# Editing a minibinder against a Kutzneria ferric siderophore reductase domain protein

Our target is the ferric siderophore reductase C-terminal domain-containing protein from Kutzneria.

Here is the target sequence: MADRIVTADALTDPGVVAELVALSGRQWATADRRVAGTLWWYTTSSILLTPFLTRLAEVDLAPDPELSGVRLHINPEGRLLNAQPTRLLSTVDELPGRLRAALDAVLPVLAEASGTRVRPLWAITADSLANVLLRAWRGLGDPDRGAAQATELAAAIGAPMPVPRFVEVAVRAGSPPVRLVRRVSCCLIYQAGFAKCASCPHQEPFERLDRMAEAARLL

And here is the starting minibinder: NKQAIKLAAFQLEMALNQFPPPGSTDTSVKVPEEAYDVVLYMVKQMVKEAEEKGADPELLRKLQDMQREMERRGPNMTVQEIYELIEKVAQ

A model of the two together, with the target as the first chain:
Amino acid sequence: MADRIVTADALTDPGVVAELVALSGRQWATADRRVAGTLWWYTTSSILLTPFLTRLAEVDLAPDPELSGVRLHINPEGRLLNAQPTRLLSTVDELPGRLRAALDAVLPVLAEASGTRVRPLWAITADSLANVLLRAWRGLGDPDRGAAQATELAAAIGAPMPVPRFVEVAVRAGSPPVRLVRRVSCCLIYQAGFAKCASCPHQEPFERLDRMAEAARLL
Amino acid sequence: NKQAIKLAAFQLEMALNQFPPPGSTDTSVKVPEEAYDVVLYMVKQMVKEAEEKGADPELLRKLQDMQREMERRGPNMTVQEIYELIEKVAQ
Repeated sequence: MADRIVTADALTDPGVVAELVALSGRQWATADRRVAGTLWWYTTSSILLTPFLTRLAEVDLAPDPELSGVRLHINPEGRLLNAQPTRLLSTVDELPGRLRAALDAVLPVLAEASGTRVRPLWAITADSLANVLLRAWRGLGDPDRGAAQATELAAAIGAPMPVPRFVEVAVRAGSPPVRLVRRVSCCLIYQAGFAKCASCPHQEPFERLDRMAEAARLL
Repeated sequence: NKQAIKLAAFQLEMALNQFPPPGSTDTSVKVPEEAYDVVLYMVKQMVKEAEEKGADPELLRKLQDMQREMERRGPNMTVQEIYELIEKVAQ
């Protein structure tokens, strides 16, 4: 199968999304569509958001995320390689509402194709948004600005997108701590190999696993 | 456990991708020292967790091999060389 160049409104087609989830299942060696779709969104959402959020960090203008104006390059394995918006917004103040509209169009389709709830996909999106902005501002020498902008943007996009979380990690003695995203999404490890998060009758066992897997939760 | 191995590799890739220039087309450049430090920190934490939880011996061995190789080569590795170590974990 050859590479595909499509506009992002293809992600509102249930048949297209079901195929991408199935391809992801082959990539991850899983027959569980919930896992396949969740991992596909983990790998796809940061690439989708990159052109919008990198430009937001650098300049006053933002590319328009309206789906028909965004070109996607998808390889034969169903991985998104890049997203190329073709239009600009008149003002960056429009960006949260335009991102919201695009996500509202895509995430329910992905949730249905994956057999998942939509809220975990919004949590993954918040983590990806935070990672992209933190990366962009790290490249500009100001990761704290990246964390602040991610928090502001997630709040402006609004529920059900959670507010992203961050942690300072002492990765090397004698060096300043590094600001990293602390994921707000459910840990894939316990979805795929442990008891389901929603099936734990008490939060204490889940919270214990969460604390013990702290390094695995750093993105 | 094949899924656990692939997830570990994915998490390491995401950690590296937190740092420019991982998003650039030129991965032959020297890895930023902060990126090297963060990825090595994460590998060490994964090894510690795998030992404490009694994880799959294959996963533990792959993570230990990556840790050893990163420590041997030091922060003068290229971005591509770190991606190659991550791919070895995933295999």

None of these binders has been made or tested, so every structure and binding effect is a prediction.

## L7N and D37Y

We begin with two edits. L7, in the binder's first helix, rests against the target's W28, I189 and A192, while D37, in the second helix, forms a salt bridge with target R172.

The change is predicted to hurt binding badly, so the parent sequence, our best design so far, remains the starting one. No reliable bound arrangement emerges. Making a greasy contact polar and removing a charge pair could each be costly, and we cannot separate them here.

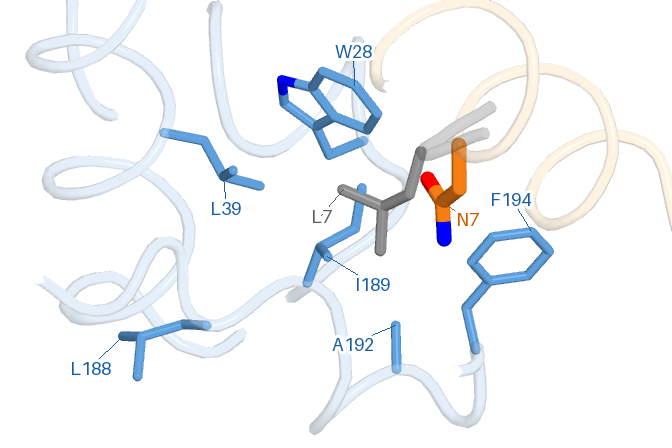
L7N beside target W28, I189 and A192, with the old side chain in gray, the new one in orange and target residues in blue. Dashes in these pictures mark polar contacts in a single prediction; only those that persist from model to model count as bonds in the text.

## P20A, P21A and V31I

Now we turn to the loop between those helices. P20 lies against target R138 and G139; P21 and V31 make no lasting contact.

With these edits, the binder is expected to bind more readily, and all three enter the parent sequence. The binder repositions, both alanines graze target R135, and its F19 gains contact with target L180. I31 stays off the interface. Removing two rigid prolines may let the neighboring helix settle better, although no edit is tested alone.

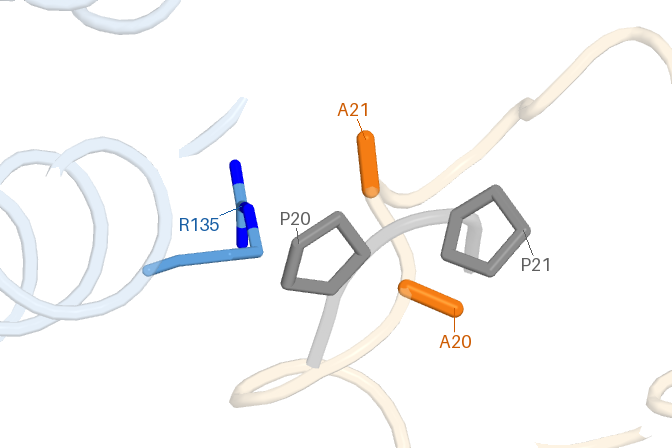
P20A and P21A near target R135, with the old binder laid onto the new pose.

## L7S, E34R and D37L

In this parent, L7 touches target I189, E34 sits against target V178, and D37 still pairs with target R172.

When the three edits are modeled, the complex is severely destabilized, and we keep the parent. There is no trustworthy structure to inspect. As in the opening round, a hydrophobic leucine and the aspartate's salt bridge disappear together, which suggests that at least one matters.

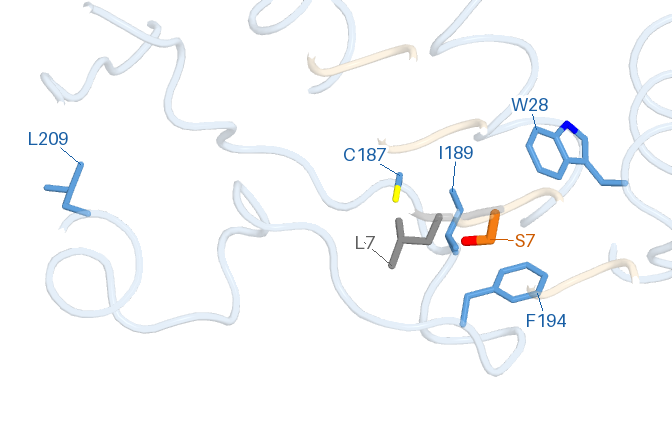
L7S among target W28, I189 and F194.

## P22E and Q45L

P22, in the binder's loop, leans on target I47. Q45, in the second helix, meets target A215.

Set against the parent sequence, this variant is a weaker predicted binder and is dropped. E22 finds no stable partner, and L45 only brushes target M212 and A215. Binder E34 gains a salt bridge to target R138, but that apparently cannot make up for the lost packing.

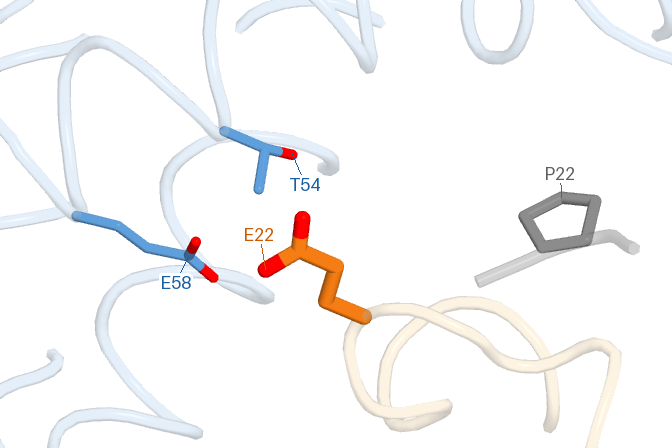
P22E with target T54 and E58, the old binder superimposed on the new pose.

## E34D and Y41I

Both edits fall in the second helix, where E34 contacts target V178 and the ring of Y41 lies across target V169 and V171.

In this variant, the binder's computed hold is weaker, so the parent stays. D34 keeps its valine contact. I41 leaves target V169 but touches target V171, A215, A216 and L219, and binder Q18 adds a hydrogen bond to the backbone of target V181. With those gains, the contacts do not readily explain the decline.

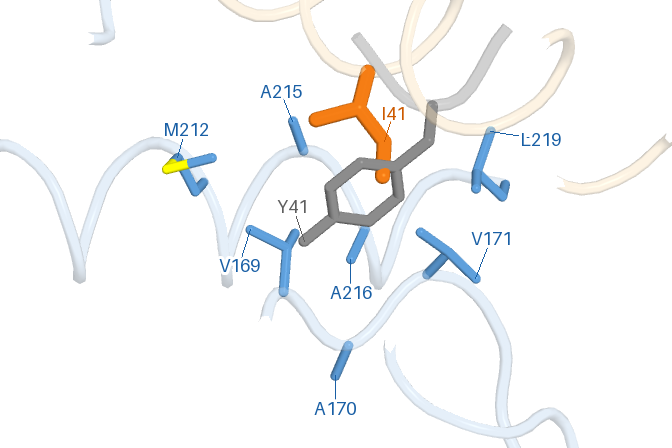
Y41I among target V169, V171, A215, A216 and L219.

## Q3N, A20G and V38I

Q3, early in the first helix, skims target A29 and A192, and A20 in the loop skims target R135. V38, in the second helix, nestles against target V171 and V178.

The prediction classes this trio as strongly affinity-reducing, and we discard it. The binder cannot be placed with confidence. Glycine may loosen the loop, or isoleucine's extra carbon may crowd the target's valines, but both ideas are conjecture.

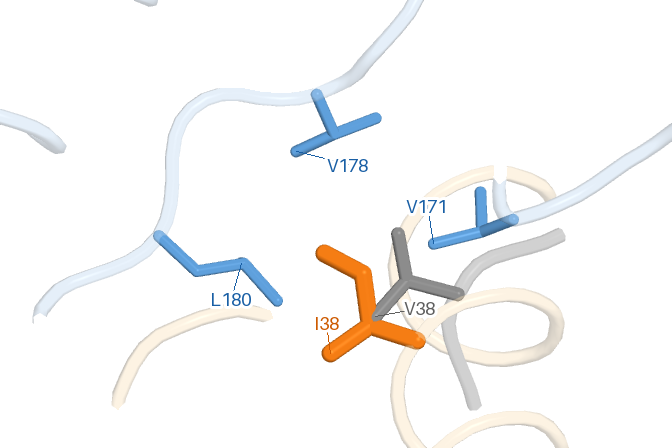
V38I facing target V171, V178 and L180.

## Q11F, D37N and Y41K

Q11, in the first helix, just reaches target M212. D37 supplies the salt bridge to target R172, and Y41 covers target V169 and V171.

These changes are predicted to hurt binding greatly, and none is kept. No convincing complex forms. Plausibly, neutralizing the aspartate while putting a charged lysine against valines undermines two neighboring contacts at once.

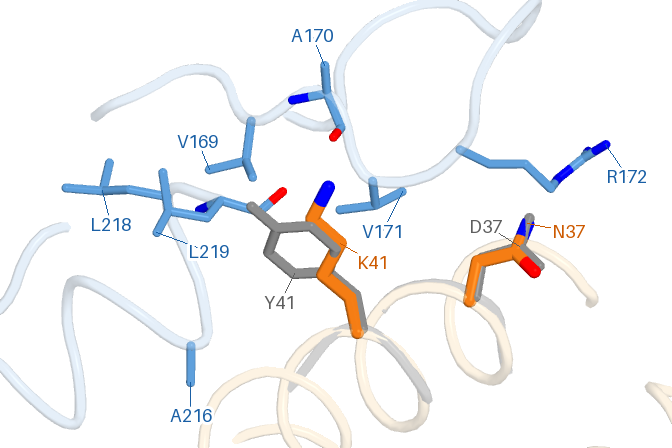
Y41K and D37N near target V169, V171 and R172, with the variant laid onto the earlier design's pose.

## P22V and E33K

We return to P22, the loop's contact with target I47, and add an edit at E33, a second-helix residue in light contact with target R172.

The binder is now expected to bind far less readily, so the parent stands. V22 merely grazes target T50 and R135, K33 brings a positive charge near target R172, and the binder moves, taking L7 off target I189. Both replacements of P22 give up target I47, which may contribute, but the share due to the lysine is unknown.

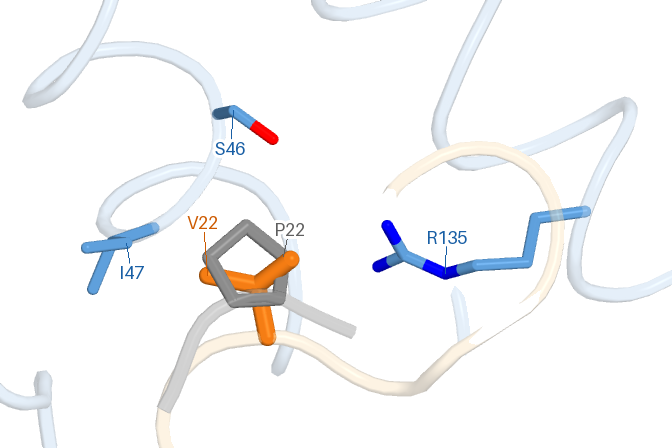
P22V beside target S46, I47 and R135.

## Y41L and Q45M

These positions are a turn apart on the second helix, with Y41 on target V169 and V171, and Q45 on target A215.

When the pair is modeled, the complex is essentially unaffected, and we stay with the parent. L41 touches the valines only lightly, while M45 lies against target R211 and A215. Methionine's long, flexible side chain may offset looser packing nearby. In this combination, at least, the aromatic ring is dispensable.

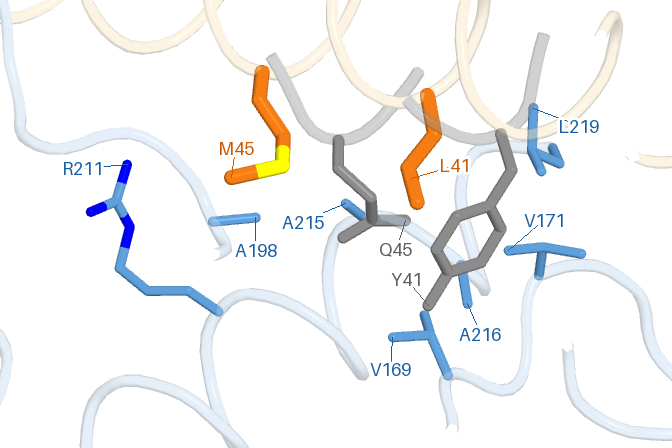
Y41L and Q45M with target V169, V171, R211 and A215.

## A21R, E34K and Q45V

A21, in the loop, brushes target R135. Along the second helix, E34 meets target V178 and Q45 meets target A215.

Compared with the parent sequence, this variant is a much weaker predicted binder, and we set it aside. R21 makes only glancing contacts, K34 stays on target V178, and V45 loses touch with the target. The added positive charge may suit this arginine-bearing surface poorly, though the contacts show no direct repulsion.

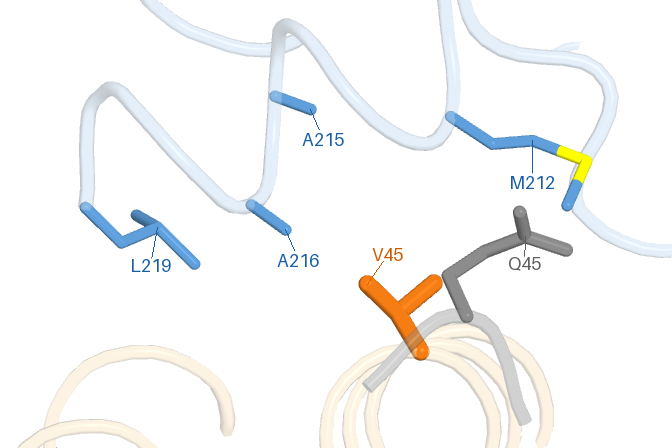
Q45V near target M212, A215, A216 and L219.

## F10T, Q11A and Y41W

F10, in the first helix, is surrounded by target W28, L39, Y42 and T43. Its neighbor Q11 grazes target M212, and Y41 covers target V169 and V171.

Here the binder's modeled hold is weaker, and the edits are left behind. The binder shifts, with A11 skimming target L219 and W41 keeping both valines while adding target L218. T10, however, retains only target W28. A likely cost is that small, polar threonine cannot fill the space of a phenyl ring.

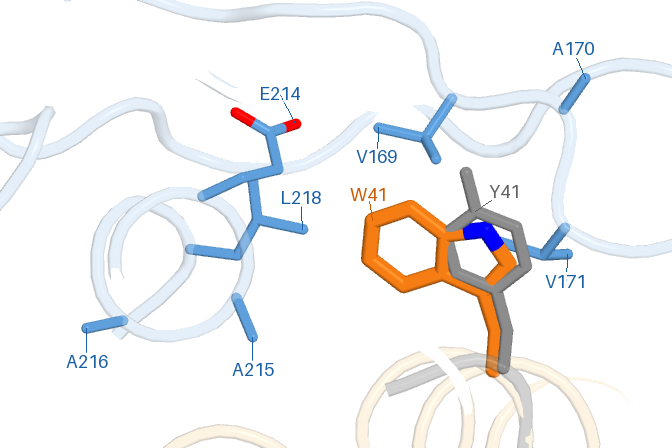
Y41W against target V169, V171 and L218.

## Q3E and V38I

Q3 sits at the fringe of the interface, by target A29 and A192, while V38 fits against target V171 and V178.

This pair is classed as affinity-reducing in the prediction, so the parent carries on. E3 remains peripheral. I38 keeps only target V171, and as the binder moves, its Y41 loses both target valines. Both rounds containing V38I fare poorly, hinting at limited room there, though each includes other edits.

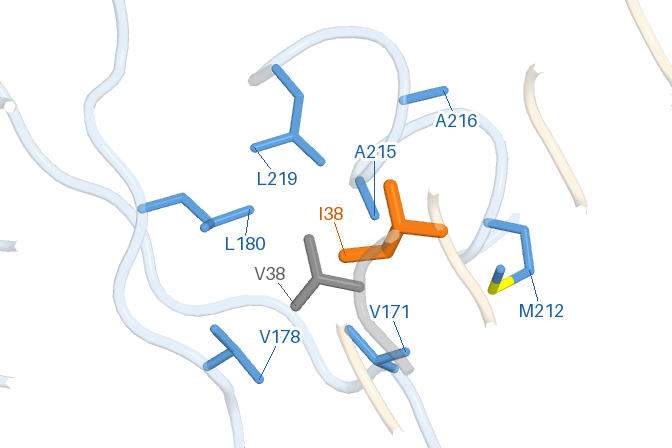
V38I with target V171, V178, L180 and L219.

## N17S, Q45E and A55I

N17, in the first helix, hydrogen-bonds through its backbone to target R135. Q45 touches target A215, and A55, in the loop after the second helix, has no regular partner.

The change is predicted to help binding, and all three edits join the parent sequence. S17 keeps the backbone bond and adds a hydrogen bond to target N131. I55 reaches target G193 and F194. The binder resettles, with E45 off the target and L7 off target I189. A new polar bond and a new hydrophobic foothold plausibly outweigh those losses.

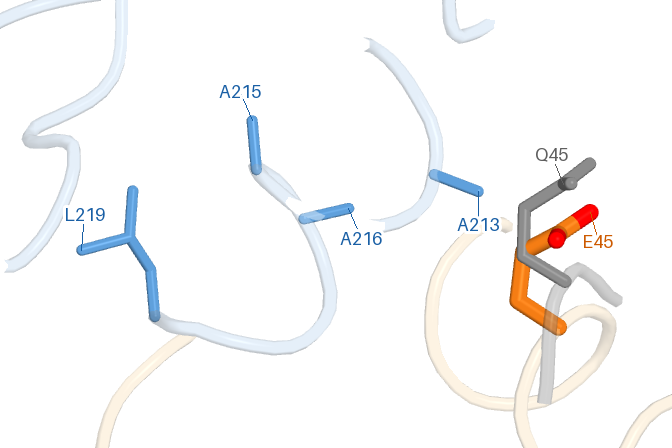
Q45E near target A213, A215, A216 and L219.

## I5N and E33R

I5, in the first helix, makes no sustained contact. E33, in the current parent, forms a salt bridge with target R172.

With this pair, the binder is expected to bind more readily, and we carry both edits forward. N5 remains off the interface, while R33 lies against target R172 despite their like charges. Arginines can stack their flat ends together, which might help, but the contacts do not really explain why trading away a salt bridge comes out ahead.

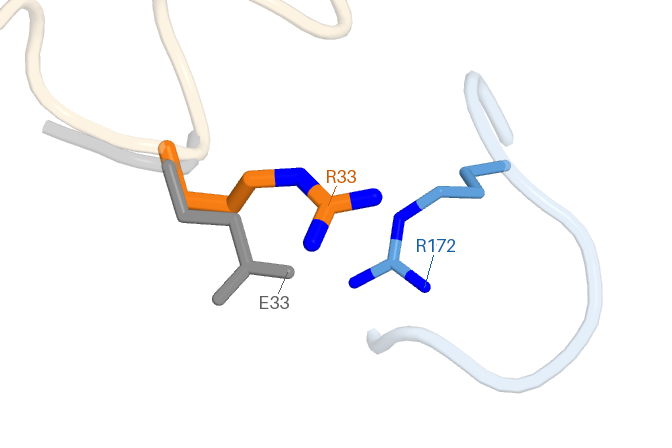
E33R beside target R172.

## A8M and Q11D

On the first helix, A8 lightly touches target I189. Q11 now hydrogen-bonds to target R183 and to the backbone of target A216.

When these edits are modeled, the complex is greatly destabilized, and the parent is retained. M8 finds no lasting contact, and D11 loses both hydrogen bonds. The binder shifts, pulling Q3 and L7 from target Q191, and A4 from target A192. Aspartate is shorter than glutamine and its side chain cannot donate a hydrogen bond, which may unseat the helix; methionine's bulk could also contribute.

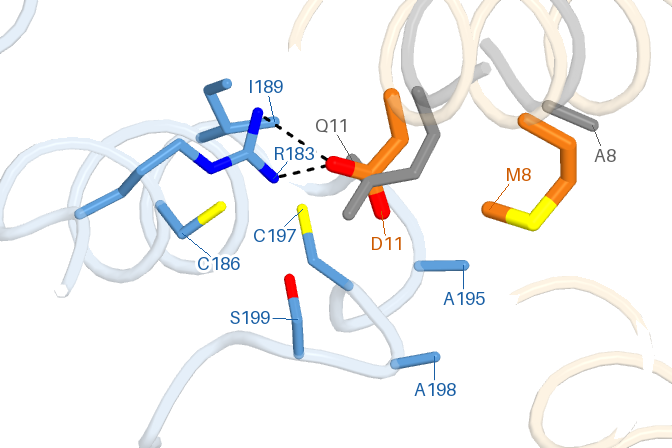
Q11D and A8M among target R183, I189, A198 and S199.

## A15L, S24D and E49A

Neither A15, in the first helix, nor S24, in the loop, consistently meets the target. E49, in the second helix, rests on target F194 and A195 and hydrogen-bonds to the latter's backbone.

The binder's predicted hold is weaker, so we keep none of these. L15 brushes target L218 and L219, D24 stays free, and A49 contacts target M212 instead of its former partners. The first helix again loses contacts with target Q191 and A192. Removing the glutamate's reach and hydrogen bond seems a reasonable explanation.

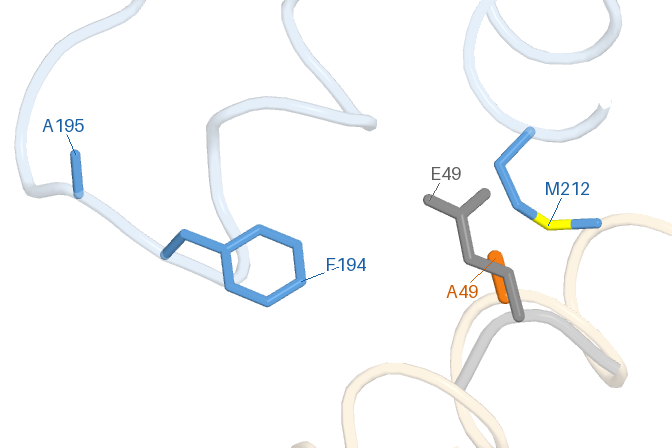
E49A with target F194, A195 and M212.

## E13N and P75E

E13 lies in the first helix and P75 in a later loop of the binder. Neither has a persistent target contact.

The computed classification is affinity-reducing, and the parent remains. E75 makes a salt bridge to target R172, but the binder moves. Its L7 returns to target I189, while contacts with target Q191 and A192 disappear. The new charge pair may come at the expense of the first helix's seating.

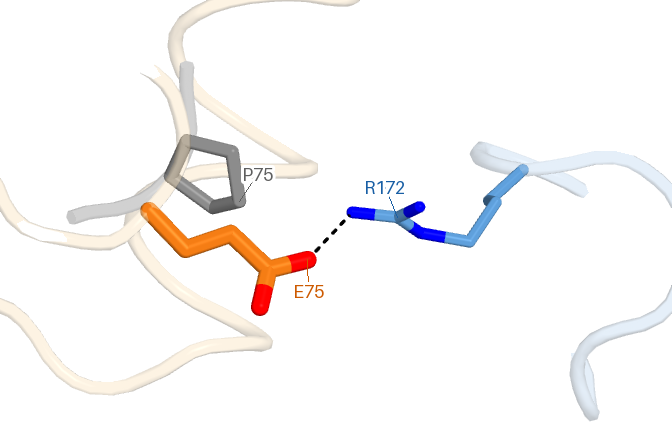
P75E beside target R172.

## K6A, A15L and E49A

K6, in the first helix, lies along target W28, and A15 has no steady partner. E49 holds target F194 and A195.

These edits are predicted to hurt binding and are not adopted. A6 still touches target W28 and L15 meets target L219, but A49 loses contact altogether. The shifted first helix gives up contacts with target L39, Q191 and A192. The missing glutamate is again a suspect, although both rounds with E49A also contain A15L.

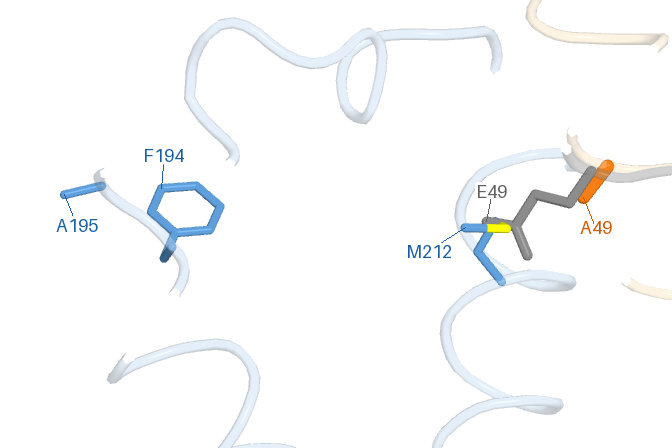
E49A near target F194, A195 and M212.

## The resulting design and what the target favors

The best design carries P20A, P21A and V31I, then N17S, Q45E and A55I, and then I5N and E33R. It is predicted to bind far better than the starting design, with a confidently modeled interface.

Here is its sequence: NKQANKLAAFQLEMALSQFAAPGSTDTSVKIPREAYDVVLYMVKEMVKEAEEKGIDPELLRKLQDMQREMERRGPNMTVQEIYELIEKVAQ

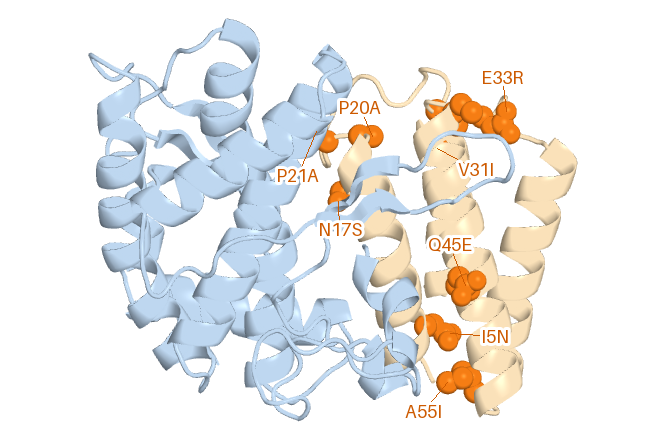
The whole final complex, with the target in pale blue, the binder in pale orange and side chains that differ from the start as orange spheres.

So what does this target want? On the binder's first helix, the predictions favor hydrophobic L7 and aromatic F10 against the target patch around W28, L39 and Y42. Around them, they favor neutral hydrogen-bonding side chains: binder Q3, Q11, S17 and Q18 reach target Q191, R183, N131 and V181, respectively. In the following loop, they favor alanines at 20 and 21, with P22 retained.

The target's hydrophobic stretch of V169, V171, V178 and L180 is covered by binder F19, a compact V38, and Y41, where leucine is tolerated alongside Q45M. Beside it, acidic D37 on the binder pairs with target R172, while position 33 need not be acidic. Farther along, the predictions favor binder E49 and a hydrophobic I55 against the target loop from G193 to A195.

They disfavor variants that put small polar residues at binder positions 7 or 10, remove the charge at 37, enlarge 38, or shorten 11 or 49. Because the edits always come in groups, each of these preferences is an inference. Across the rounds, the predictions favor keeping both helices seated over gaining an extra salt bridge.